# Mutating a nanobody against a HicB family antitoxin

The starting design is a 112-residue nanobody that lies across strands, loops and helices of its target, a HicB family antitoxin from an Erysipelotrichaceae bacterium.

Starting binder: EVQLVESGGGLVQAGGSLRLSCVASGITVDKNSLAWYRQPPGNERDWVATIAYSVTRYADSVKGRFTVSRDNAKNTLYLQMNSLEPEDTATYYCWDFRGGIWGQGTLVTVSS

Target: MNYPMRLYTVETVEGPEWIAEFVDIFGCVGGGNTAKGALEDALINLEYYLGFVKERGEDIPQPSDYNECNGKIALRLPKSMHRRLLKLSEDEGKSLNQLILDSFERKMGGNE

The predicted pose of the binder on its target:
Amino acid sequence: MNYPMRLYTVETVEGPEWIAEFVDIFGCVGGGNTAKGALEDALINLEYYLGFVKERGEDIPQPSDYNECNGKIALRLPKSMHRRLLKLSEDEGKSLNQLILDSFERKMGGNE
Amino acid sequence: EVQLVESGGGLVQAGGSLRLSCVASGITVDKNSLAWYRQPPGNERDWVATIAYSVTRYADSVKGRFTVSRDNAKNTLYLQMNSLEPEDTATYYCWDFRGGIWGQGTLVTVSS
């Protein structure tokens, strides 16, 4: 199952922190110092949560609006990270969207 | 070995307050994803609140009334419960996503 996710930053006294959360799995949130780390944390948390639900014999939550996944997420970046990505985009001739997708596909096991 | 020990439950009148504690050993509460769940009598466990890094999230039924926090020096997760209602009556559990482990729970009874 593919659950919709939000991935964003919050500012803290220690600097920006990445947060990943699933809209349909209430309370399933991951965090980290990088987008990749936050995504990994959230996916691990999801795996354990779904395992607990199955062990109890409860129904697994269905993704809301399953047919309405439109491939869009809201992404907020630290200003310095945004600048660096814009520079990378120019240097490599790739869109910001493509740079981000390449990174996520590698971690999510795109060849698996 | 990971252990979570909940305490602070008791009998309280509607409108009252309680603070629950979850003392962890074998893990740190710092920057990990931890949650409070509750199991009303005769019902399934419901998510109450999550803390992941700097982010907190709450079930709609408790938002504005409950606050999750942690004390890293004491390796303890807290749930401050205010404006308690009879529907908050449940056994409250601390959950560690990464360890996939529950505490033994602490009973909260809210009388009308």

With each chain numbered sequentially, the binder's CDR2 covers the target's strands around E17, E21 and V29. CDR3 meets the target's helical face from D41 to F52, CDR1 reaches both surfaces through S33, and framework residues Y37, W47 and W102 add aromatic packing.

All structures and binding effects here are computed rather than measured. Each round mutates the reference, the best design so far.

## Round 1

Binder Y53 touches target E17, G31 and G32, while F97 touches N45 and R98 forms a salt bridge with D41. What do Y53T, F97L and R98Y do together?

They are predicted to weaken binding greatly, leaving no reliable pose. Losing the salt bridge may contribute, but the mutations cannot be judged separately.

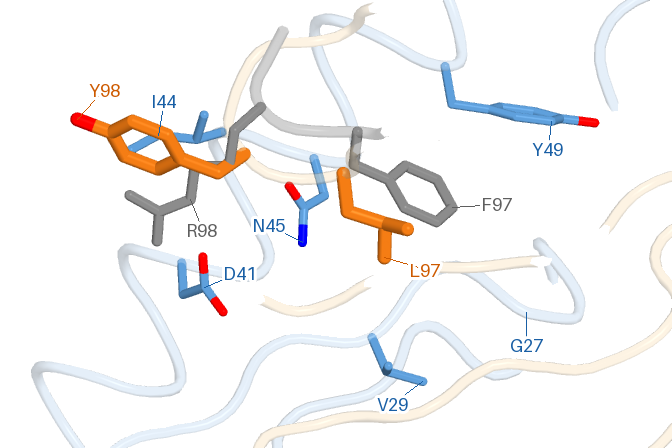
F97L and R98Y near target D41, I44 and N45, with old side chains gray, new ones orange and target residues blue. Here and below, any dashes link polar atoms that lie close in one sampled model; only those that persist from model to model count as bonds in the text.

## Round 2

Binder F97 rests against target N45. What does F97I do?

Predicted binding hardly changes, so the reference stays. I97 touches target C28, N45 and Y49, suggesting that broader packing alone is not enough here.

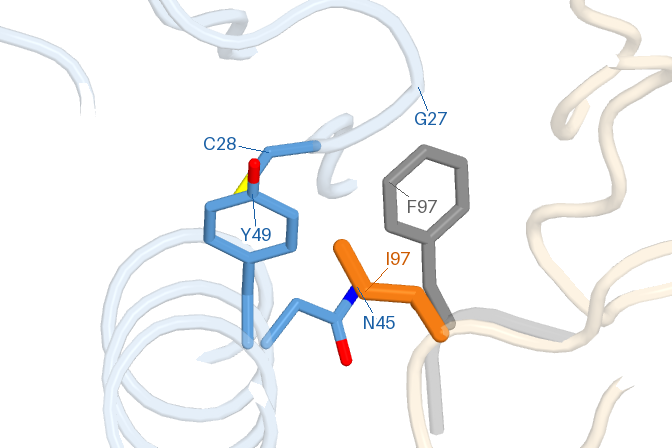
F97I near target C28, N45 and Y49, with the old binder overlaid on the new pose.

## Round 3

Binder Y53 lies against target E17, and binder R98 pairs with target D41. How do Y53E and R98K fare?

The predicted effect is negative, and the pose is uncertain. Glutamate may repel target E17, or lysine may pair less well than arginine.

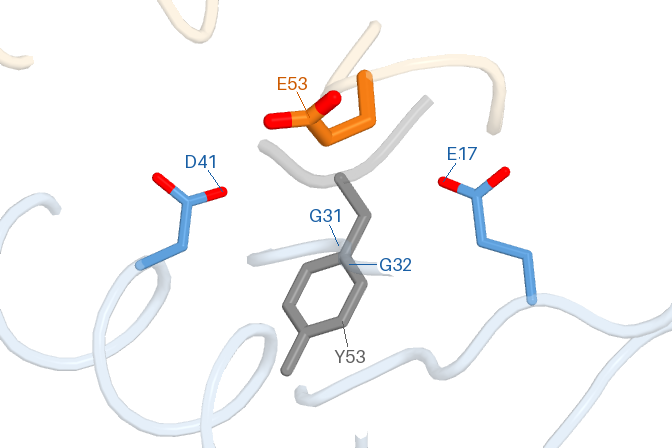
Y53E with target E17, G31, G32 and D41.

## Round 4

Binder S33 hydrogen-bonds to target V29, D41 and N45, while binder R57 bonds to target Y8 and E21. What follows from S33P and R57P?

Binding is predicted to stay about level, and neither is kept. Both prolines only graze the target, so the lost polar bonds may be worth little more than bonds to water.

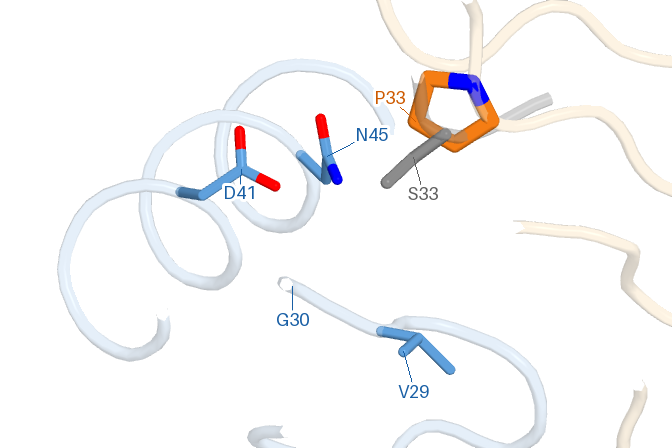
S33P beside target V29, D41 and N45.

## Round 5

What if F97N replaces the binder's ring against target N45 with an amide?

The predicted effect is roughly neutral, and the reference stands. N97 still touches target N45. Elsewhere, binder D46 gains a salt bridge to target R56 while binder S33 loses its bond to target V29, changes that may cancel.

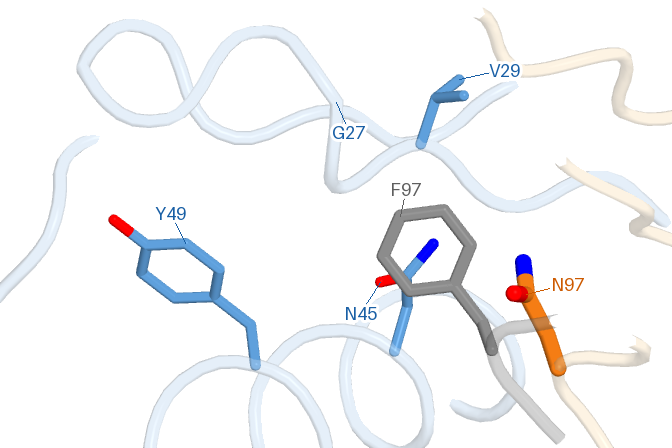
F97N among target G27, V29, N45 and Y49.

## Round 6

Binder F97 packs against target N45 without hydrogen bonding. How does F97E compare?

It is predicted to strengthen binding and enters the reference. E97 retains the packing and adds hydrogen bonds to target N45 and the V29 backbone. This anchoring, which neither isoleucine nor asparagine provides, probably explains the gain.

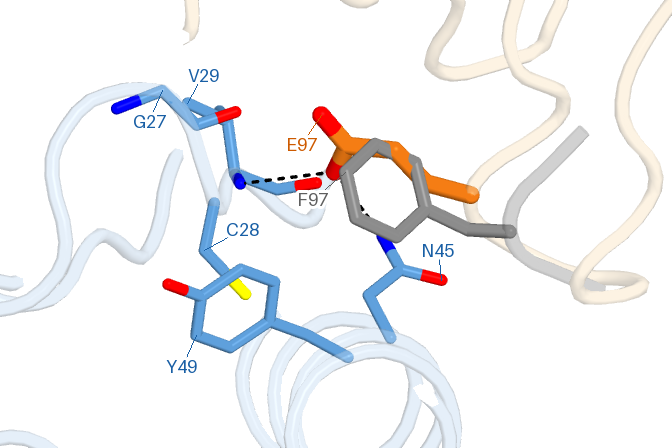
F97E with target C28, V29 and N45.

## Round 7

Binder W95 leans on target Y48, which binder G99 and G100 only brush. What do W95I, G99L and G100R do?

The predicted effect is strongly negative, with no dependable pose. Lost aromatic packing or reduced loop flexibility could be responsible.

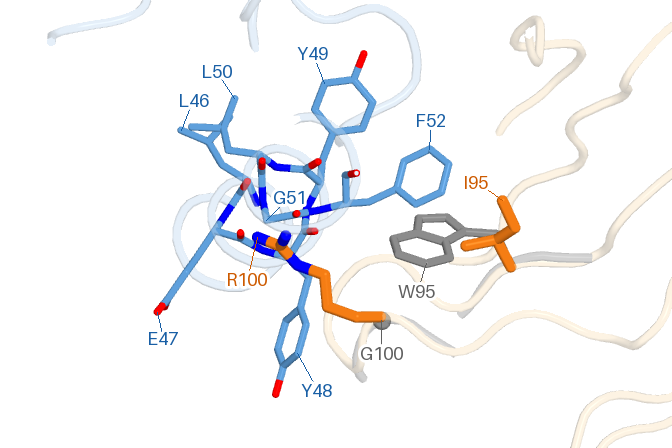
W95I and G100R near target Y48, Y49 and F52, with the variant overlaid on the earlier pose.

## Round 8

Binder T50 sits against target G27 and hydrogen-bonds to its backbone. What happens with T50N?

Predicted binding weakens sharply, and the new contacts are uncertain. Asparagine's polar group lies farther from the backbone than threonine's, which may spoil a close fit.

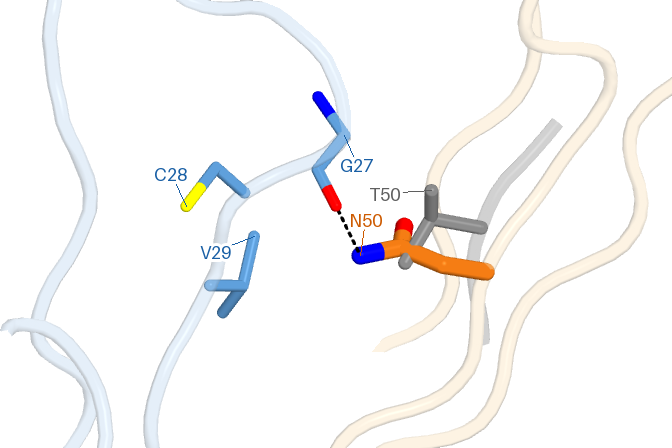
T50N beside target G27, C28 and V29.

## Round 9

Binder S54 hydrogen-bonds to target E17 through both backbone and side chain. What is the effect of S54T?

It is predicted to weaken binding, and no clear pose emerges. The hydroxyl survives, but the added methyl may crowd the site or turn it away from target E17.

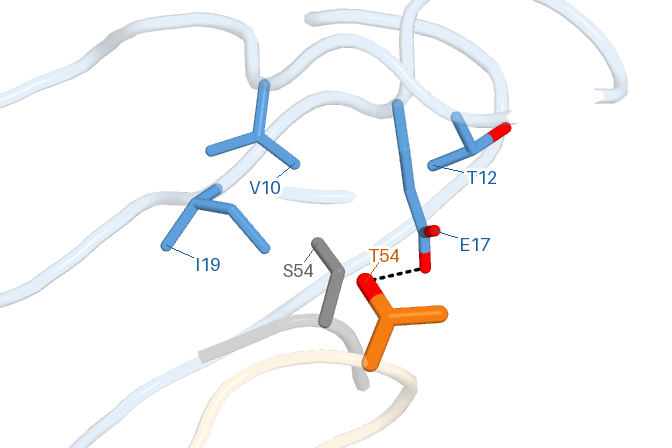
S54T with target V10, T12, E17 and I19.

## Round 10

Binder G100 skims target Y48. What comes of adding a side chain with G100N?

The predicted effect is negative. N100 packs against target Y48, but binder S33 trades its bond with target V29 for one with D41. Glycine may permit a loop shape that matters more than the added contact.

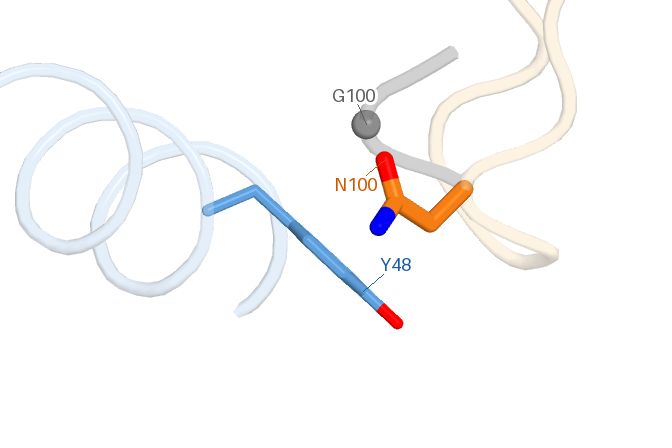
G100N next to target Y48.

## Round 11

Binder T50 bonds to target G27, R57 to target Y8 and E21, and E97 to target V29 and N45. How do T50L, R57K and E97S fare?

Together they weaken predicted binding and leave the pose unresolved. Leucine lacks threonine's hydroxyl, and serine may not reach glutamate's partners, though no single cause is isolated.

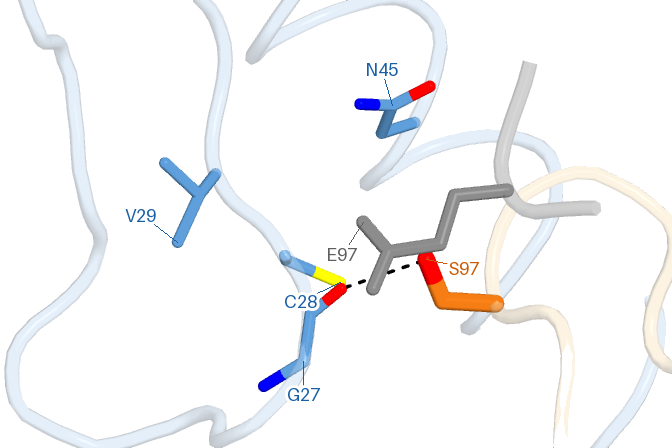
E97S near target G27, V29 and N45.

## Round 12

In the reference, Y53 touches target E17, G30 and G31 and hydrogen-bonds to D41, while binder G99 grazes target Y48. What do Y53F and G99D do?

The predicted effect is positive, and both carry forward. F53 keeps the strand contacts but loses target D41, and D99 remains marginal to the interface. These contacts neither explain the gain nor show which mutation supplies it.

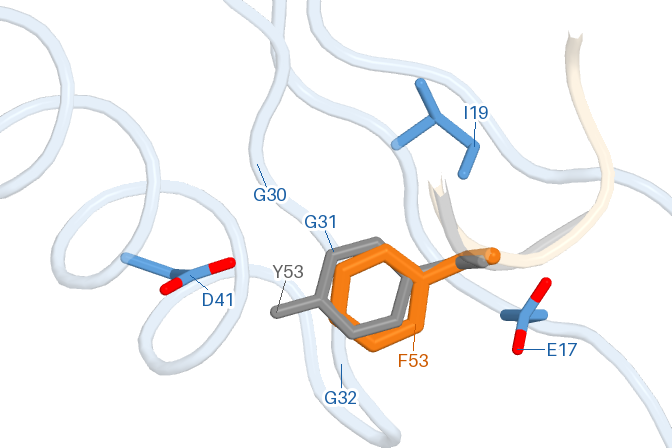
Y53F with target E17, G30, G31 and D41.

## Round 13

Binder G100 still makes scant contact with target Y48. What does G100R do alone?

It is predicted to weaken binding severely, with no trustworthy pose. Alongside G100N, this suggests a need for glycine's small size or backbone freedom.

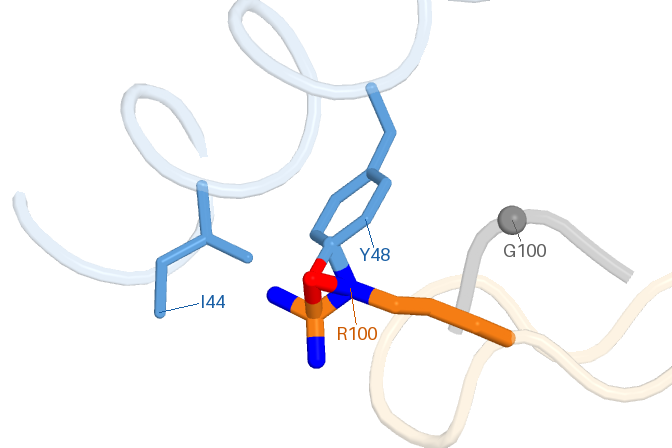
G100R near target I44 and Y48.

## Round 14

Binder S33 bonds to the target's V29 backbone, and binder S54 to target E17. What happens with S33H and S54Y?

A large negative effect is predicted, and the binder cannot be placed reliably. Either ring could crowd a space suited to serine.

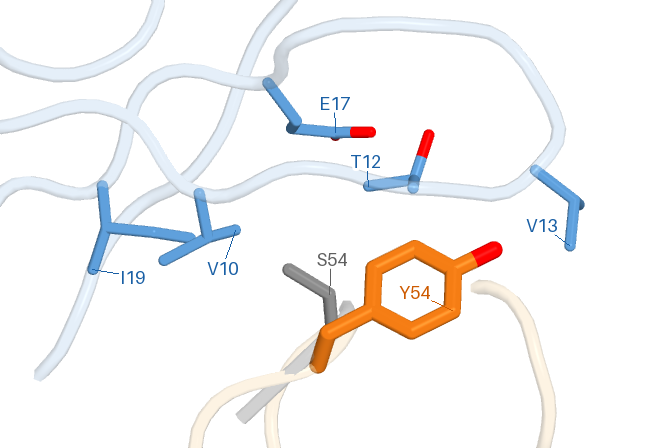
S54Y among target V10, T12, E17 and I19.

## Round 15

Binder V55 contacts target I19, while binder D99 scarcely reaches target Y48. How do V55I and D99A compare with the reference?

Predicted binding weakens. I55 adds contact with target V29, and A99 stays peripheral. Crowding or the lost charge might matter, but the contacts do not settle it.

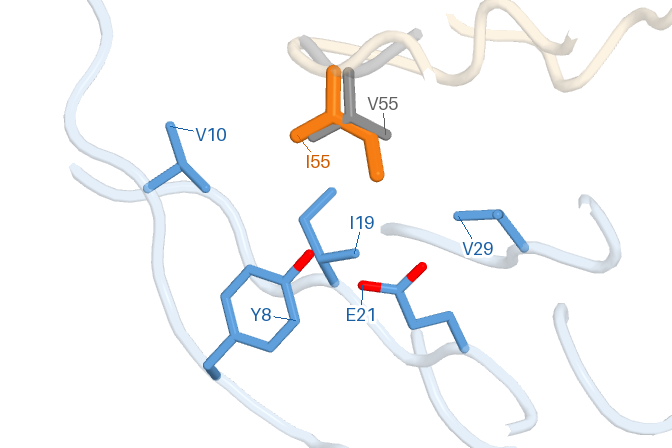
V55I with target V10, I19 and V29.

## Round 16

Binder S54 hydrogen-bonds to target E17, and binder G100 brushes target Y48. What follows from S54A and G100Q?

The pair is predicted to weaken binding greatly, and the pose is unclear. Alanine removes a bonding hydroxyl and glutamine may restrict the loop, so both could contribute.

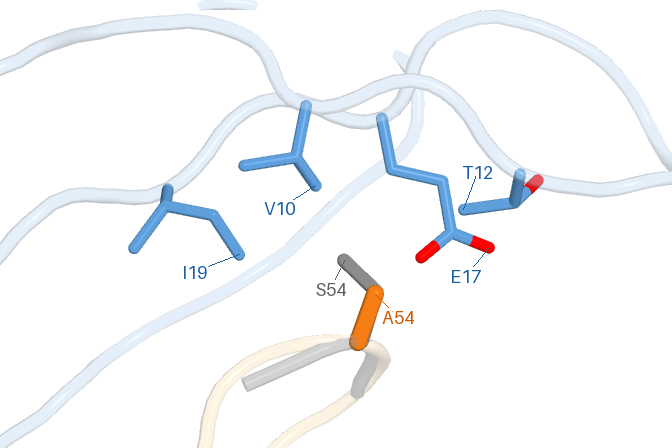
S54A beside target T12, E17 and I19.

## Round 17

Binder S33 hydrogen-bonds to the backbone of target V29. What does S33N do?

The predicted effect is strongly negative. N33 keeps that bond, and only binder R98's packing against target I44 disappears. The contacts do not explain so large a drop, especially as proline is tolerated in round 4.

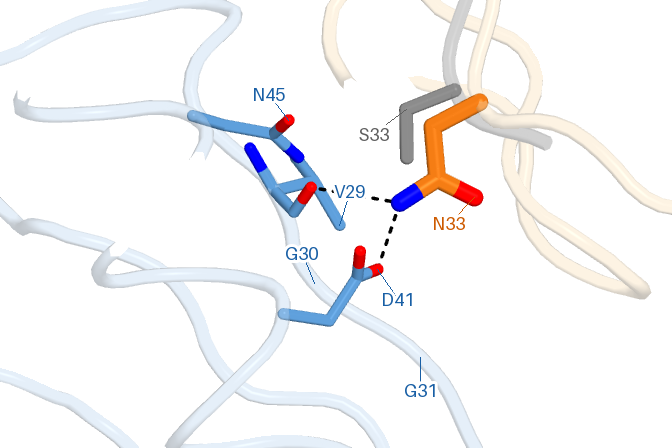
S33N with target V29, G30, D41 and N45.

## Round 18

Binder A52 touches target V29, F53 covers target E17, G30 and G31, and W95 meets target Y48. What comes of A52L, F53Q and W95V?

Predicted binding is far weaker, without a credible pose. Leucine may be too bulky, and removing the rings may sacrifice flat packing surfaces.

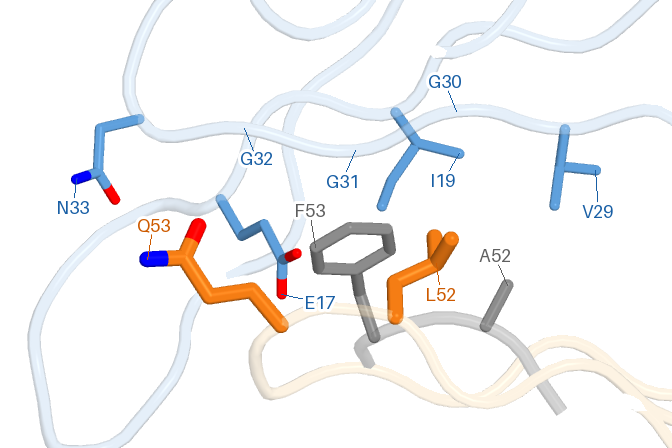
F53Q and A52L near target E17, V29, G30 and G31.

## Round 19

Binder D30 and N32 have no lasting target contacts, while E97 bonds to target V29 and N45. What do D30S, N32H and E97W do?

They are predicted to strengthen binding, and all are kept. W97 hydrogen-bonds to the target's G27 backbone and packs against G27, C28, N45 and Y49, while binder S30 and H32 make no consistent contact. Tryptophan's broad ring and NH donor plausibly help, though its contribution is not isolated.

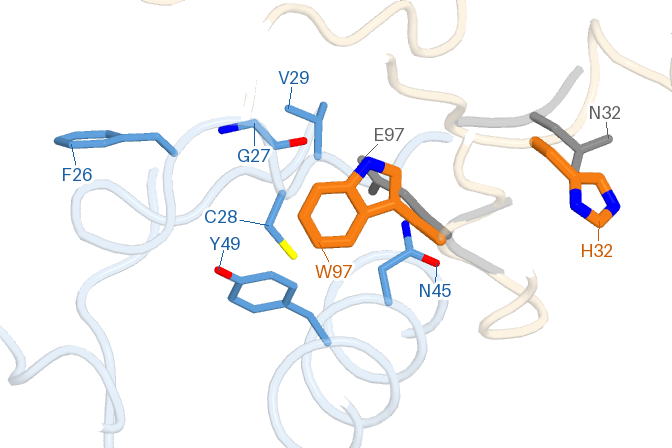
E97W and N32H with target G27, C28, N45 and Y49.

## What this target wants from a binder

The best design carries D30S, N32H, Y53F, F97W and G99D. It is predicted to bind far more strongly than the start, with moderate confidence in the modelled interface.

Final binder: EVQLVESGGGLVQAGGSLRLSCVASGITVSKHSLAWYRQPPGNERDWVATIAFSVTRYADSVKGRFTVSRDNAKNTLYLQMNSLEPEDTATYYCWDWRDGIWGQGTLVTVSS

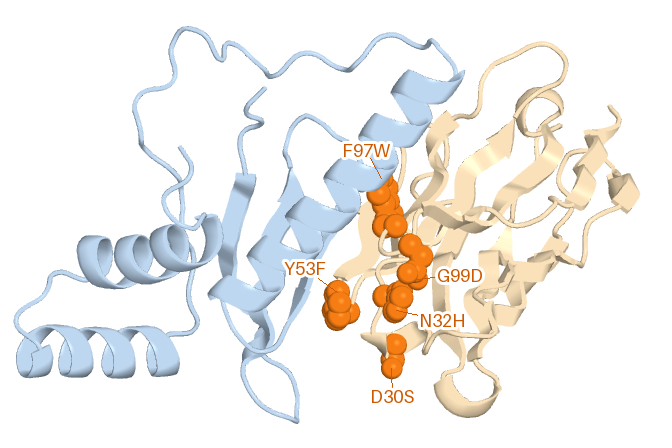
The final complex, with the target pale blue, the binder pale orange and side chains that differ from the start as orange spheres.

At binder position 97, the predictions favor a side chain that packs against target N45 and also hydrogen-bonds to the target's backbone, as glutamate and tryptophan do. In CDR2, they favor small hydroxyl residues, T50 against target G27 and S54 against target E17.

The best design also retains an aromatic at 53 over the target's glycines, compact A52 and V55 against its strands, and R98 paired with target D41. Binder Y37, W47, W95 and W102 cover the target's aromatic residues. None of these is tested alone.

The predictions argue against replacing binder G100, enlarging S54, or placing asparagine at 33 or 50. Extra contact alone is a poor guide, since F97I and G100N both add packing without improving predicted binding.